Designing an antibody against an ANTAR domain-containing protein

The target is an ANTAR domain-containing protein from Dermatophilaceae bacterium Sec6.4, possibly just one domain of it. The site is largely helical, mixing nonpolar side chains with histidines and charged residues.

Target sequence: MTVHNAHTLSLAMTLTTQLQTALLNRPVIDEAIGLIRSRTGVSSARARERLQTMSQHEHVKMVEIAQHLVDEAIRRTRARHTGS

The binder is an antibody Fv, starting as: VH: QVQLVQSGGEVKKPGASVKVSCKASGYTFTSYEISWVRQAPGQGLEWMGWILPFSGKTNYEQKFQGRVTMTTDTSTGTAYMELRSLTSDDTAVYYCARKIFRPLLLLWEFGKEVWGQGTTVTVSS VL: DIQLTQSPDSLAVSLGERATINCKSSQSLLLSSEGINLLAWYQQKPGQPPKLLIYWASNRESGVPDRFSGSGSGTDFTLTISSLQAEDVAVYYCQQGMDSTKTFGGGTKVDIK

Folding the sequences together gives this model.
Amino acid sequence: MTVHNAHTLSLAMTLTTQLQTALLNRPVIDEAIGLIRSRTGVSSARARERLQTMSQHEHVKMVEIAQHLVDEAIRRTRARHTGS
Amino acid sequence: QVQLVQSGGEVKKPGASVKVSCKASGYTFTSYEISWVRQAPGQGLEWMGWILPFSGKTNYEQKFQGRVTMTTDTSTGTAYMELRSLTSDDTAVYYCARKIFRPLLLLWEFGKEVWGQGTTVTVSS
Amino acid sequence: DIQLTQSPDSLAVSLGERATINCKSSQSLLLSSEGINLLAWYQQKPGQPPKLLIYWASNRESGVPDRFSGSGSGTDFTLTISSLQAEDVAVYYCQQGMDSTKTFGGGTKVDIK
Repeated sequence: MTVHNAHTLSLAMTLTTQLQTALLNRPVIDEAIGLIRSRTGVSSARARERLQTMSQHEHVKMVEIAQHLVDEAIRRTRARHTGS
Repeated sequence: QVQLVQSGGEVKKPGASVKVSCKASGYTFTSYEISWVRQAPGQGLEWMGWILPFSGKTNYEQKFQGRVTMTTDTSTGTAYMELRSLTSDDTAVYYCARKIFRPLLLLWEFGKEVWGQGTTVTVSS
Repeated sequence: DIQLTQSPDSLAVSLGERATINCKSSQSLLLSSEGINLLAWYQQKPGQPPKLLIYWASNRESGVPDRFSGSGSGTDFTLTISSLQAEDVAVYYCQQGMDSTKTFGGGTKVDIK
């Protein structure tokens, strides 16, 4: 094995991480839609519309709002388990 | 025990800058937005802008665009508002306020809005 | 920009009587997809920061006495204090949350007659 093989492996790992990050961004919007549906009972289309409306009025991208909703849900789950 | 504690009052000359700090405690800093509001002596409330500590996203009122910078240090739970090119019209009490980031209301009821004690900035020659 | 006009600029009301404060918006504050009006009411006493009383036009913030109520929709909103108490002497402000300017009204000073 040579230094060239280690360099090639490093580049391949970097590309794999970039692809995984892109795939993770799409599921977070779907997770947020699922949370809204579970909590409120509205359709997927209606939940998506509510996210889009909030994105417009807050001037914040939908994916950022979705990530915030998902992170807050996780935080609230941890708080219940720790008693805080 | 949610608290916003602001830095002390300042006296500045025209053309200078001021940076007001707002130390938050007792809650998850990244779950809420921080708004900045000022009030000139004997005048009403004037909204300046907000920052979302979660991402660093800001929205500024148009009259402050180019003169104001709002930042946060999430490791200390502190928000900052810097106002540049001061004039006597900038003499005011400056408040920070914690407000629920409105999209969270899609899932949860919001927590209580909390205000800092205010920071007096006086701009005089 | 959305402008808010409060009326009156000041009023004096006898202890125990009803105080009524109006706020008019240059544009609708109704977020029709959600059915909520993006208007808040604040109380400010001398030397103190503002305190949120009412959000979404009619919802009382926790810890706010029942004598405070908000009503209205679209462009016309009202804050009512059903039985004025001594501790209610303050300046009251409306604020819109509909657009990025987040405008406050000019304020209404409430005093005891």

H: and L: mark the binder's heavy and light chains, each numbered sequentially, and unprefixed residues are the target's. Each mutant is made from, and compared with, the best design so far, called the template. All structures and effects here are computed predictions, unverified by experiment.

In CDR-H2, H:Phe54 rests against Gln67, His68 and Asp71, while L:Asp99 in CDR-L3 has no steady target contact. Are H:Phe54→Tyr and L:Asp99→Glu together favourable for binding?

Prediction: Yes, favourable, and this mutant becomes the template. The tyrosine still lies against His68 and Asp71, and adds hydrogen bonds to Asp71 and the backbone of Gln67 and His68. L:Glu99 only grazes His57, and H:Leu106 gains contact with Ile36. The hydroxyl is a plausible cause, though this pair cannot separate the swaps.

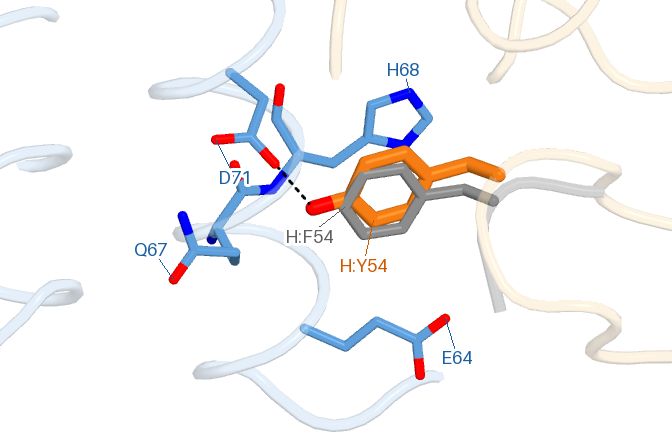
H:Phe54→Tyr beside Glu64, Gln67, His68 and Asp71, with the old side chain gray, the new one orange and target residues blue. Only one of the repeated predictions is pictured each time, with dashes for its possible hydrogen bonds; only those that persist from model to model count as bonds in the text.

L:Leu31 in CDR-L1 leans on Thr53 and His57. How does L:Leu31→Ser alter the interaction?

Prediction: The interaction is greatly diminished, and the model cannot place the binder reliably. Serine is probably too small and polar to cover this patch.

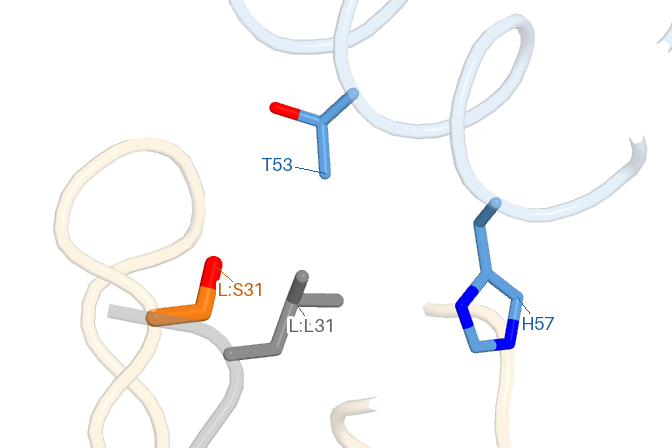
L:Leu31→Ser near Thr53 and His57.

With L:Leu31 on that same patch and L:Glu99 brushing His57, what do L:Leu31→Val and L:Glu99→Trp do to binding strength?

Prediction: Binding strength falls sharply, and no dependable complex emerges. Valine may lack leucine's reach, or tryptophan may crowd the region around His57.

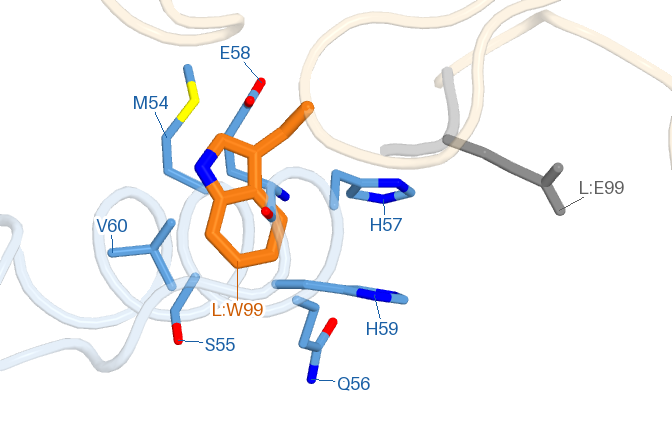
L:Glu99→Trp laid onto the template's pose, near Gln56, His57, Glu58 and His59.

H:Tyr54 hydrogen-bonds to Asp71 and the backbone of Gln67 and His68. Is the reversal H:Tyr54→Phe favourable?

Prediction: No, unfavourable. The ring still meets these residues, but the hydrogen bonds disappear. H:Ser55 gains contact with Glu64, while H:Leu106 leaves Ile36. Because L:Glu99 stays, this mutant isolates a benefit from the tyrosine's hydroxyl.

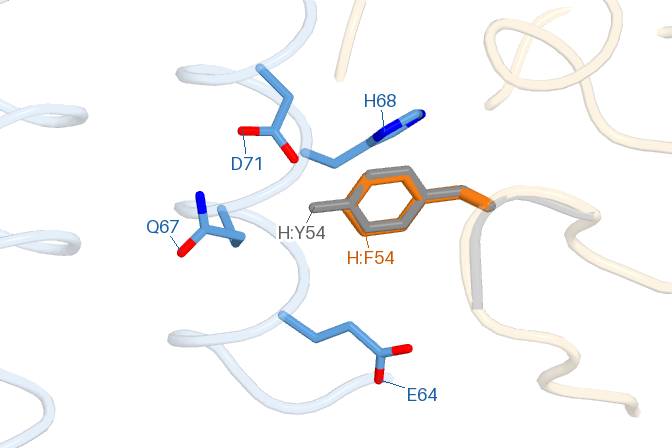
H:Tyr54→Phe beside Glu64, Gln67, His68 and Asp71.

H:Trp108 in CDR-H3 spans Leu69, Glu72, Ala73 and Arg76. How does H:Trp108→Asp alter the interaction?

Prediction: The interaction is much weaker, with the binder's placement uncertain. Aspartate gives up a broad ring surface and may bring negative charge close to Glu72.

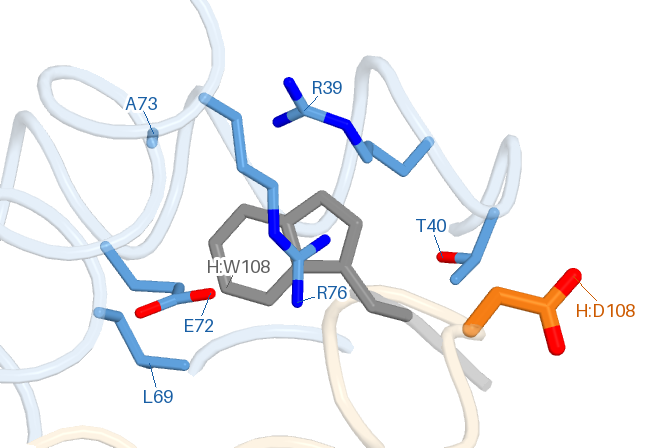
H:Trp108→Asp near Leu69, Glu72, Ala73 and Arg76.

H:Tyr54 combines its hydrogen bonds with ring contacts to His68 and Asp71. What is the impact of H:Tyr54→Lys on binding strength?

Prediction: Binding strength decreases greatly. Lysine touches His68 and forms a salt bridge with Asp71, but the bonds to the target's backbone go. H:Thr30 and H:Leu52 also lose His68, and H:Phe101 no longer rests on Glu58. A charge pair apparently cannot replace a ring that may also steady its neighbours.

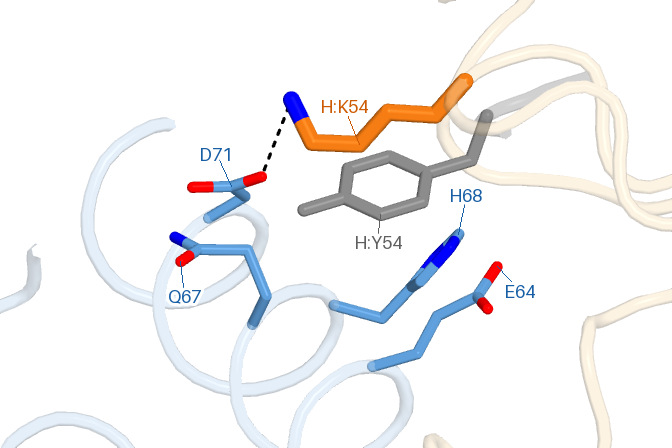
H:Tyr54→Lys beside Glu64, Gln67, His68 and Asp71.

H:Pro103 in CDR-H3 nestles against Met54, Glu58 and Ile65. Does H:Pro103→Arg favour binding?

Prediction: No, it is highly unfavourable, leaving no trustworthy binding arrangement. Despite the nearby Glu58, a long, charged side chain probably fits poorly here, and the loop loses proline's stiffness.

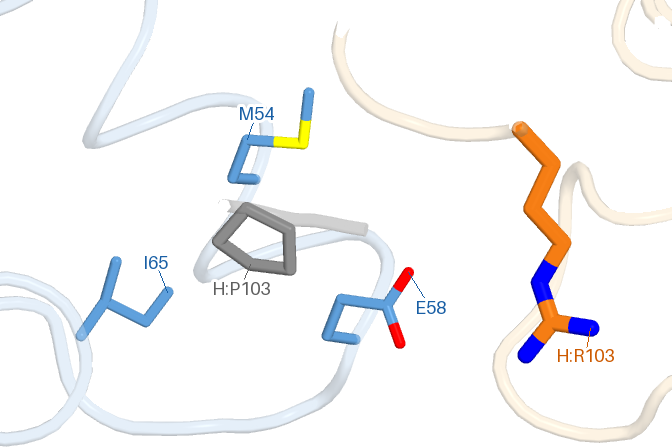
H:Pro103→Arg laid onto the template's pose, near Met54, Glu58 and Ile65.

H:Leu106 in CDR-H3 contacts Ile36, Arg50 and Met54. L:Ser33 in CDR-L1 touches and hydrogen-bonds to Thr53, and its backbone bonds to Arg46. How do H:Leu106→Asp and L:Ser33→Gln alter the interaction?

Prediction: The interaction is severely diminished, and the model settles on no clear complex. Burying aspartate beside Ile36 and Met54 is likely costly, but the larger glutamine could also be responsible.

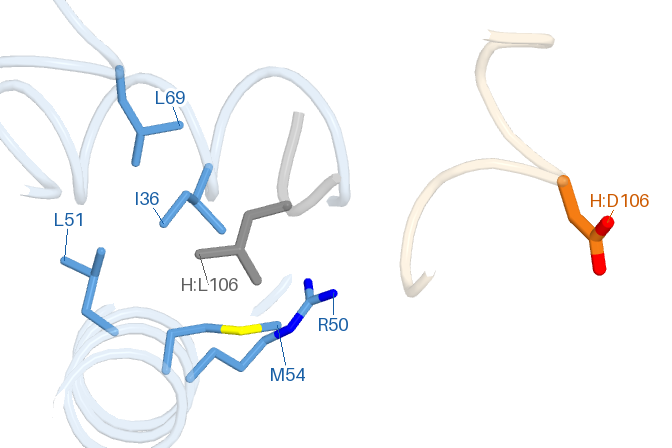
H:Leu106→Asp laid onto the template's pose, near Ile36, Arg50, Leu51 and Met54.

H:Leu104 in CDR-H3 sits against His68 and Leu69. What does H:Leu104→Met do to binding strength?

Prediction: Binding strength increases, and this mutant is the new template. Methionine keeps those contacts and extends to Glu72, while H:Leu106 picks up Leu51. A longer, flexible, nonpolar side chain seems to follow the helix surface more closely.

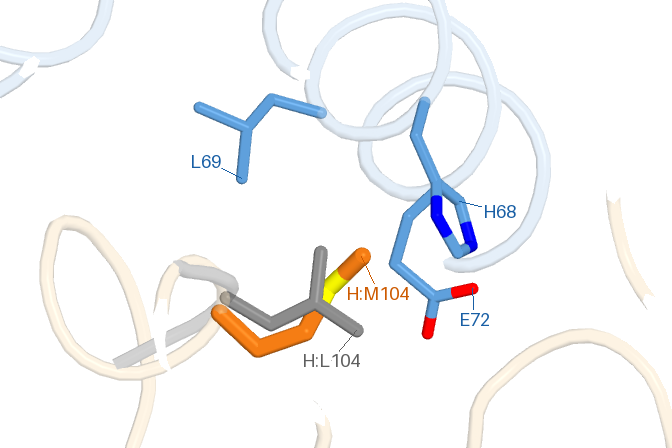
H:Leu104→Met beside His68, Leu69 and Glu72.

H:Met104 now covers His68, Leu69 and Glu72. Is H:Met104→Asp a favourable change?

Prediction: No, strongly unfavourable, and the binder finds no convincing position. Aspartate would likely cover Leu69 poorly and repel Glu72.

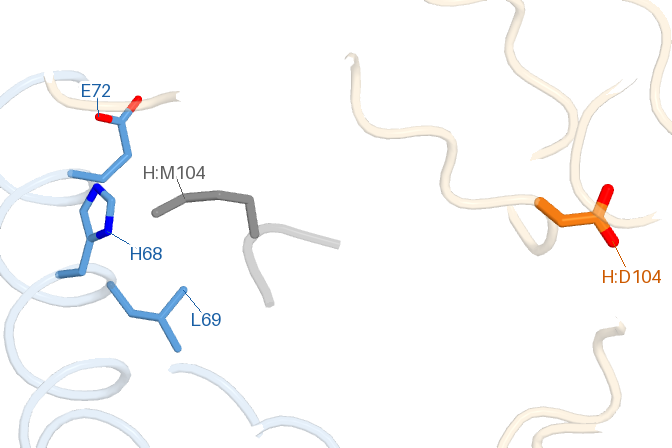
H:Met104→Asp laid onto the template's pose, near His68, Leu69 and Glu72.

H:Met104 holds that same stretch, and H:Leu106 touches Ile36, Arg50, Leu51 and Met54. How does combining H:Met104→Asp with H:Leu106→Val alter the interaction?

Prediction: The interaction is greatly diminished, again without a reliable placement. The aspartate alone does comparable damage, so this shows only that valine does not rescue it.

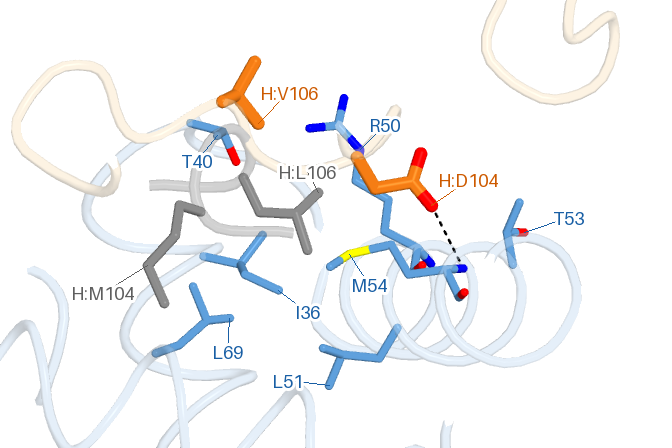
H:Leu106→Val and H:Met104→Asp, with Ile36, Arg50, Leu51, Met54 and Leu69.

H:Trp108 lies across Leu69, Glu72, Ala73 and Arg76. What is the impact of H:Trp108→Leu on binding strength?

Prediction: Binding strength drops steeply, and the modelled complex is doubtful. Since both leucine and aspartate fare badly, the position probably needs tryptophan's large, flat surface, beyond simply being nonpolar.

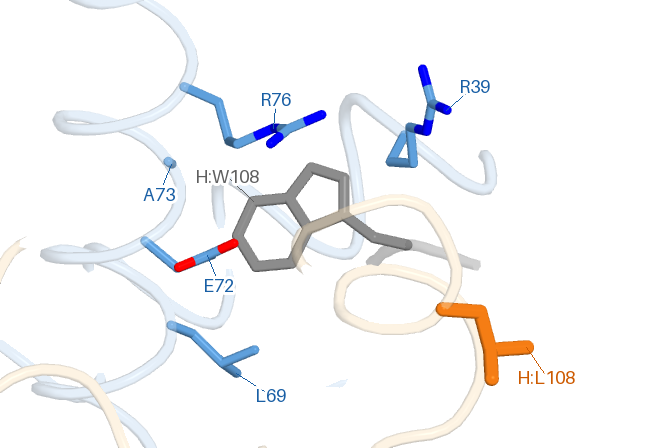
H:Trp108→Leu near Leu69, Glu72, Ala73 and Arg76.

H:Ser31 in CDR-H1 hydrogen-bonds to Glu72. Does H:Ser31→Asp favour binding?

Prediction: No, it is very unfavourable. Aspartate forms a salt bridge with Arg75 but sits close to the like-charged Glu72, and H:Trp108 loses contact with Leu69. Repulsion in place of a hydrogen bond seems to outweigh the new pairing.

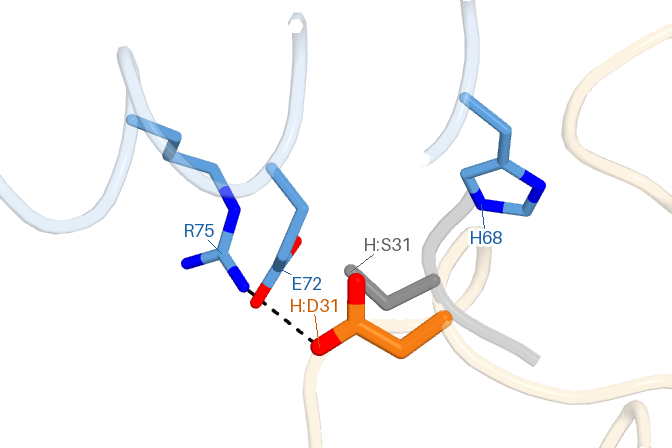
H:Ser31→Asp beside His68, Glu72 and Arg75.

H:Phe110 in CDR-H3 makes no lasting contact with the target. How does H:Phe110→Arg alter the interaction?

Prediction: The interaction is enhanced, and the swap joins the template. Arginine has no steady target contact either, so the contacts do not explain the gain.

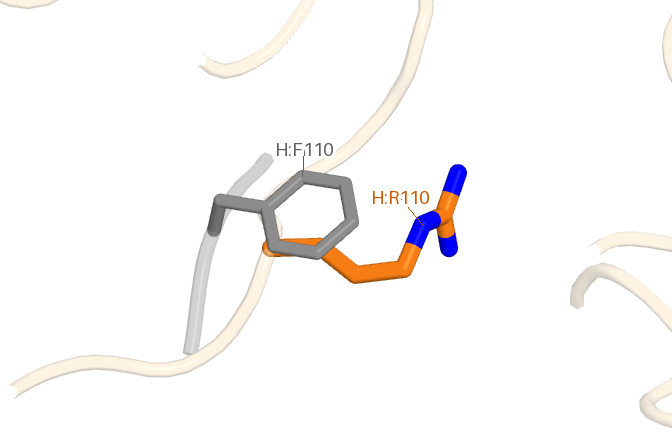
H:Phe110→Arg, with no target residue close enough to be drawn.

L:Glu99 only skims His57. What does L:Glu99→Tyr do to binding strength?

Prediction: Binding strength is essentially unaffected, and the template keeps its glutamate. Tyrosine does settle against His57, but added contact at this position appears to bring little net benefit.

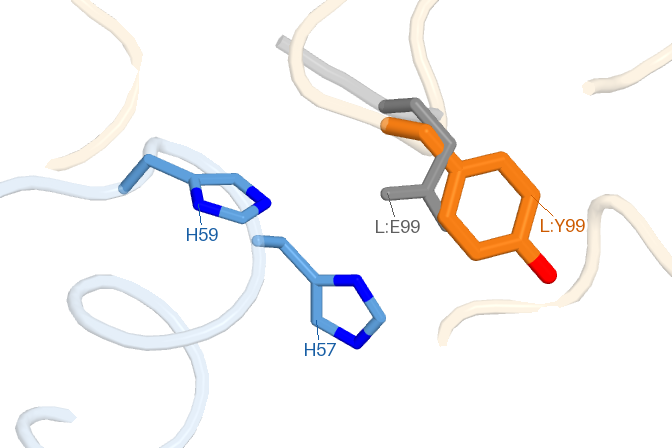
L:Glu99→Tyr beside His57 and His59.

H:Ser31 bonds to Glu72, and H:Met104 lies along His68, Leu69 and Glu72. Are H:Ser31→Lys and H:Met104→Ser together favourable?

Prediction: No, strongly unfavourable, with no credible placement of the binder. Lysine could pair with Glu72 but may be repelled by Arg75, while serine surrenders nonpolar surface. Either swap could account for the loss.

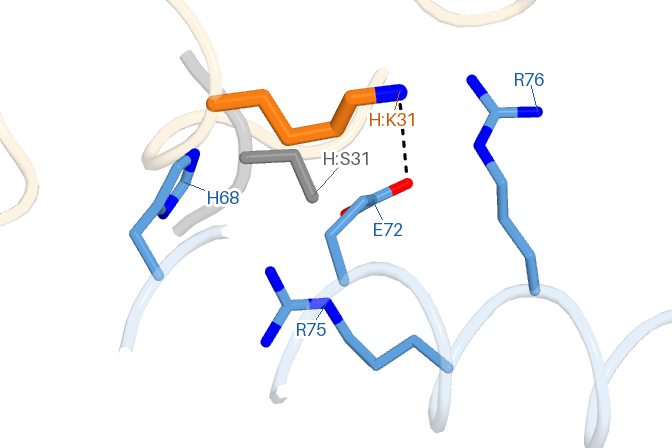
H:Ser31→Lys near His68, Glu72, Arg75 and Arg76.

H:Pro103 fits against Met54, Glu58 and Ile65. How does H:Pro103→Ile alter the interaction?

Prediction: The interaction is much diminished. Isoleucine keeps Met54 and Ile65 and reaches Leu69, but leaves Glu58. H:Thr28 loses its hydrogen bond to Arg75, and H:Thr30 and H:Leu52 lose His68. Taken with the arginine result, this suggests that proline's compact, rigid shape helps seat the whole binder.

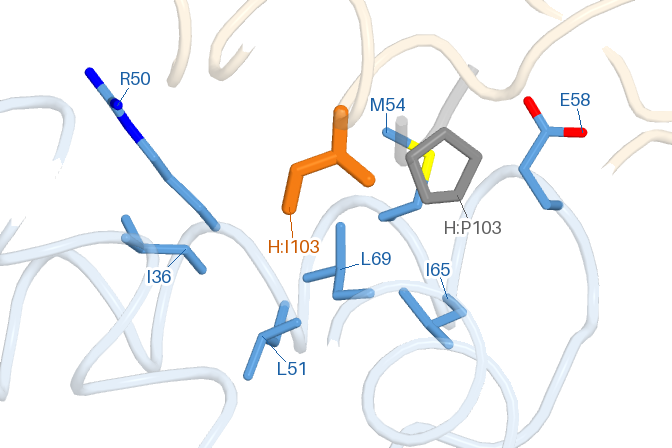
H:Pro103→Ile near Met54, Glu58, Ile65 and Leu69.

The best design overall carries H:Phe54→Tyr, H:Leu104→Met, H:Phe110→Arg and L:Asp99→Glu. It is predicted to bind far better than the starting design, with a confidently modelled interface.

Final sequence: VH: QVQLVQSGGEVKKPGASVKVSCKASGYTFTSYEISWVRQAPGQGLEWMGWILPYSGKTNYEQKFQGRVTMTTDTSTGTAYMELRSLTSDDTAVYYCARKIFRPMLLLWERGKEVWGQGTTVTVSS VL: DIQLTQSPDSLAVSLGERATINCKSSQSLLLSSEGINLLAWYQQKPGQPPKLLIYWASNRESGVPDRFSGSGSGTDFTLTISSLQAEDVAVYYCQQGMESTKTFGGGTKVDIK

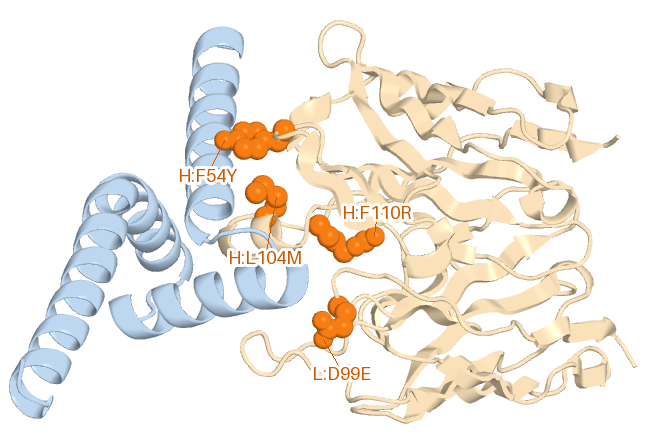
The final complex, with the target pale blue, the binder pale orange and side chains that differ from the start as orange spheres.

Against this target, the predictions favour a largely nonpolar CDR-H3 with closely fitted shapes: rigid H:Pro103 against Met54 and Ile65, flexible H:Met104 along His68, Leu69 and Glu72, and broad H:Trp108 across Leu69 to Arg76. H:Leu106 and H:Leu107 cover the surface around Ile36, and H:Arg102 pairs with Glu58, though none of these is swapped alone.

Around that core, they favour a ring with a hydroxyl at H:54, a small neutral hydrogen-bonding partner for Glu72 at H:31, and leucine at L:31 over Thr53 and His57. L:99 accepts glutamate or tyrosine, and arginine is preferred to phenylalanine at H:110 for reasons that remain unclear. They argue against shrinking the nonpolar anchors, replacing the proline, placing acidic side chains near Glu72, or trading a well-fitted contact for a salt bridge.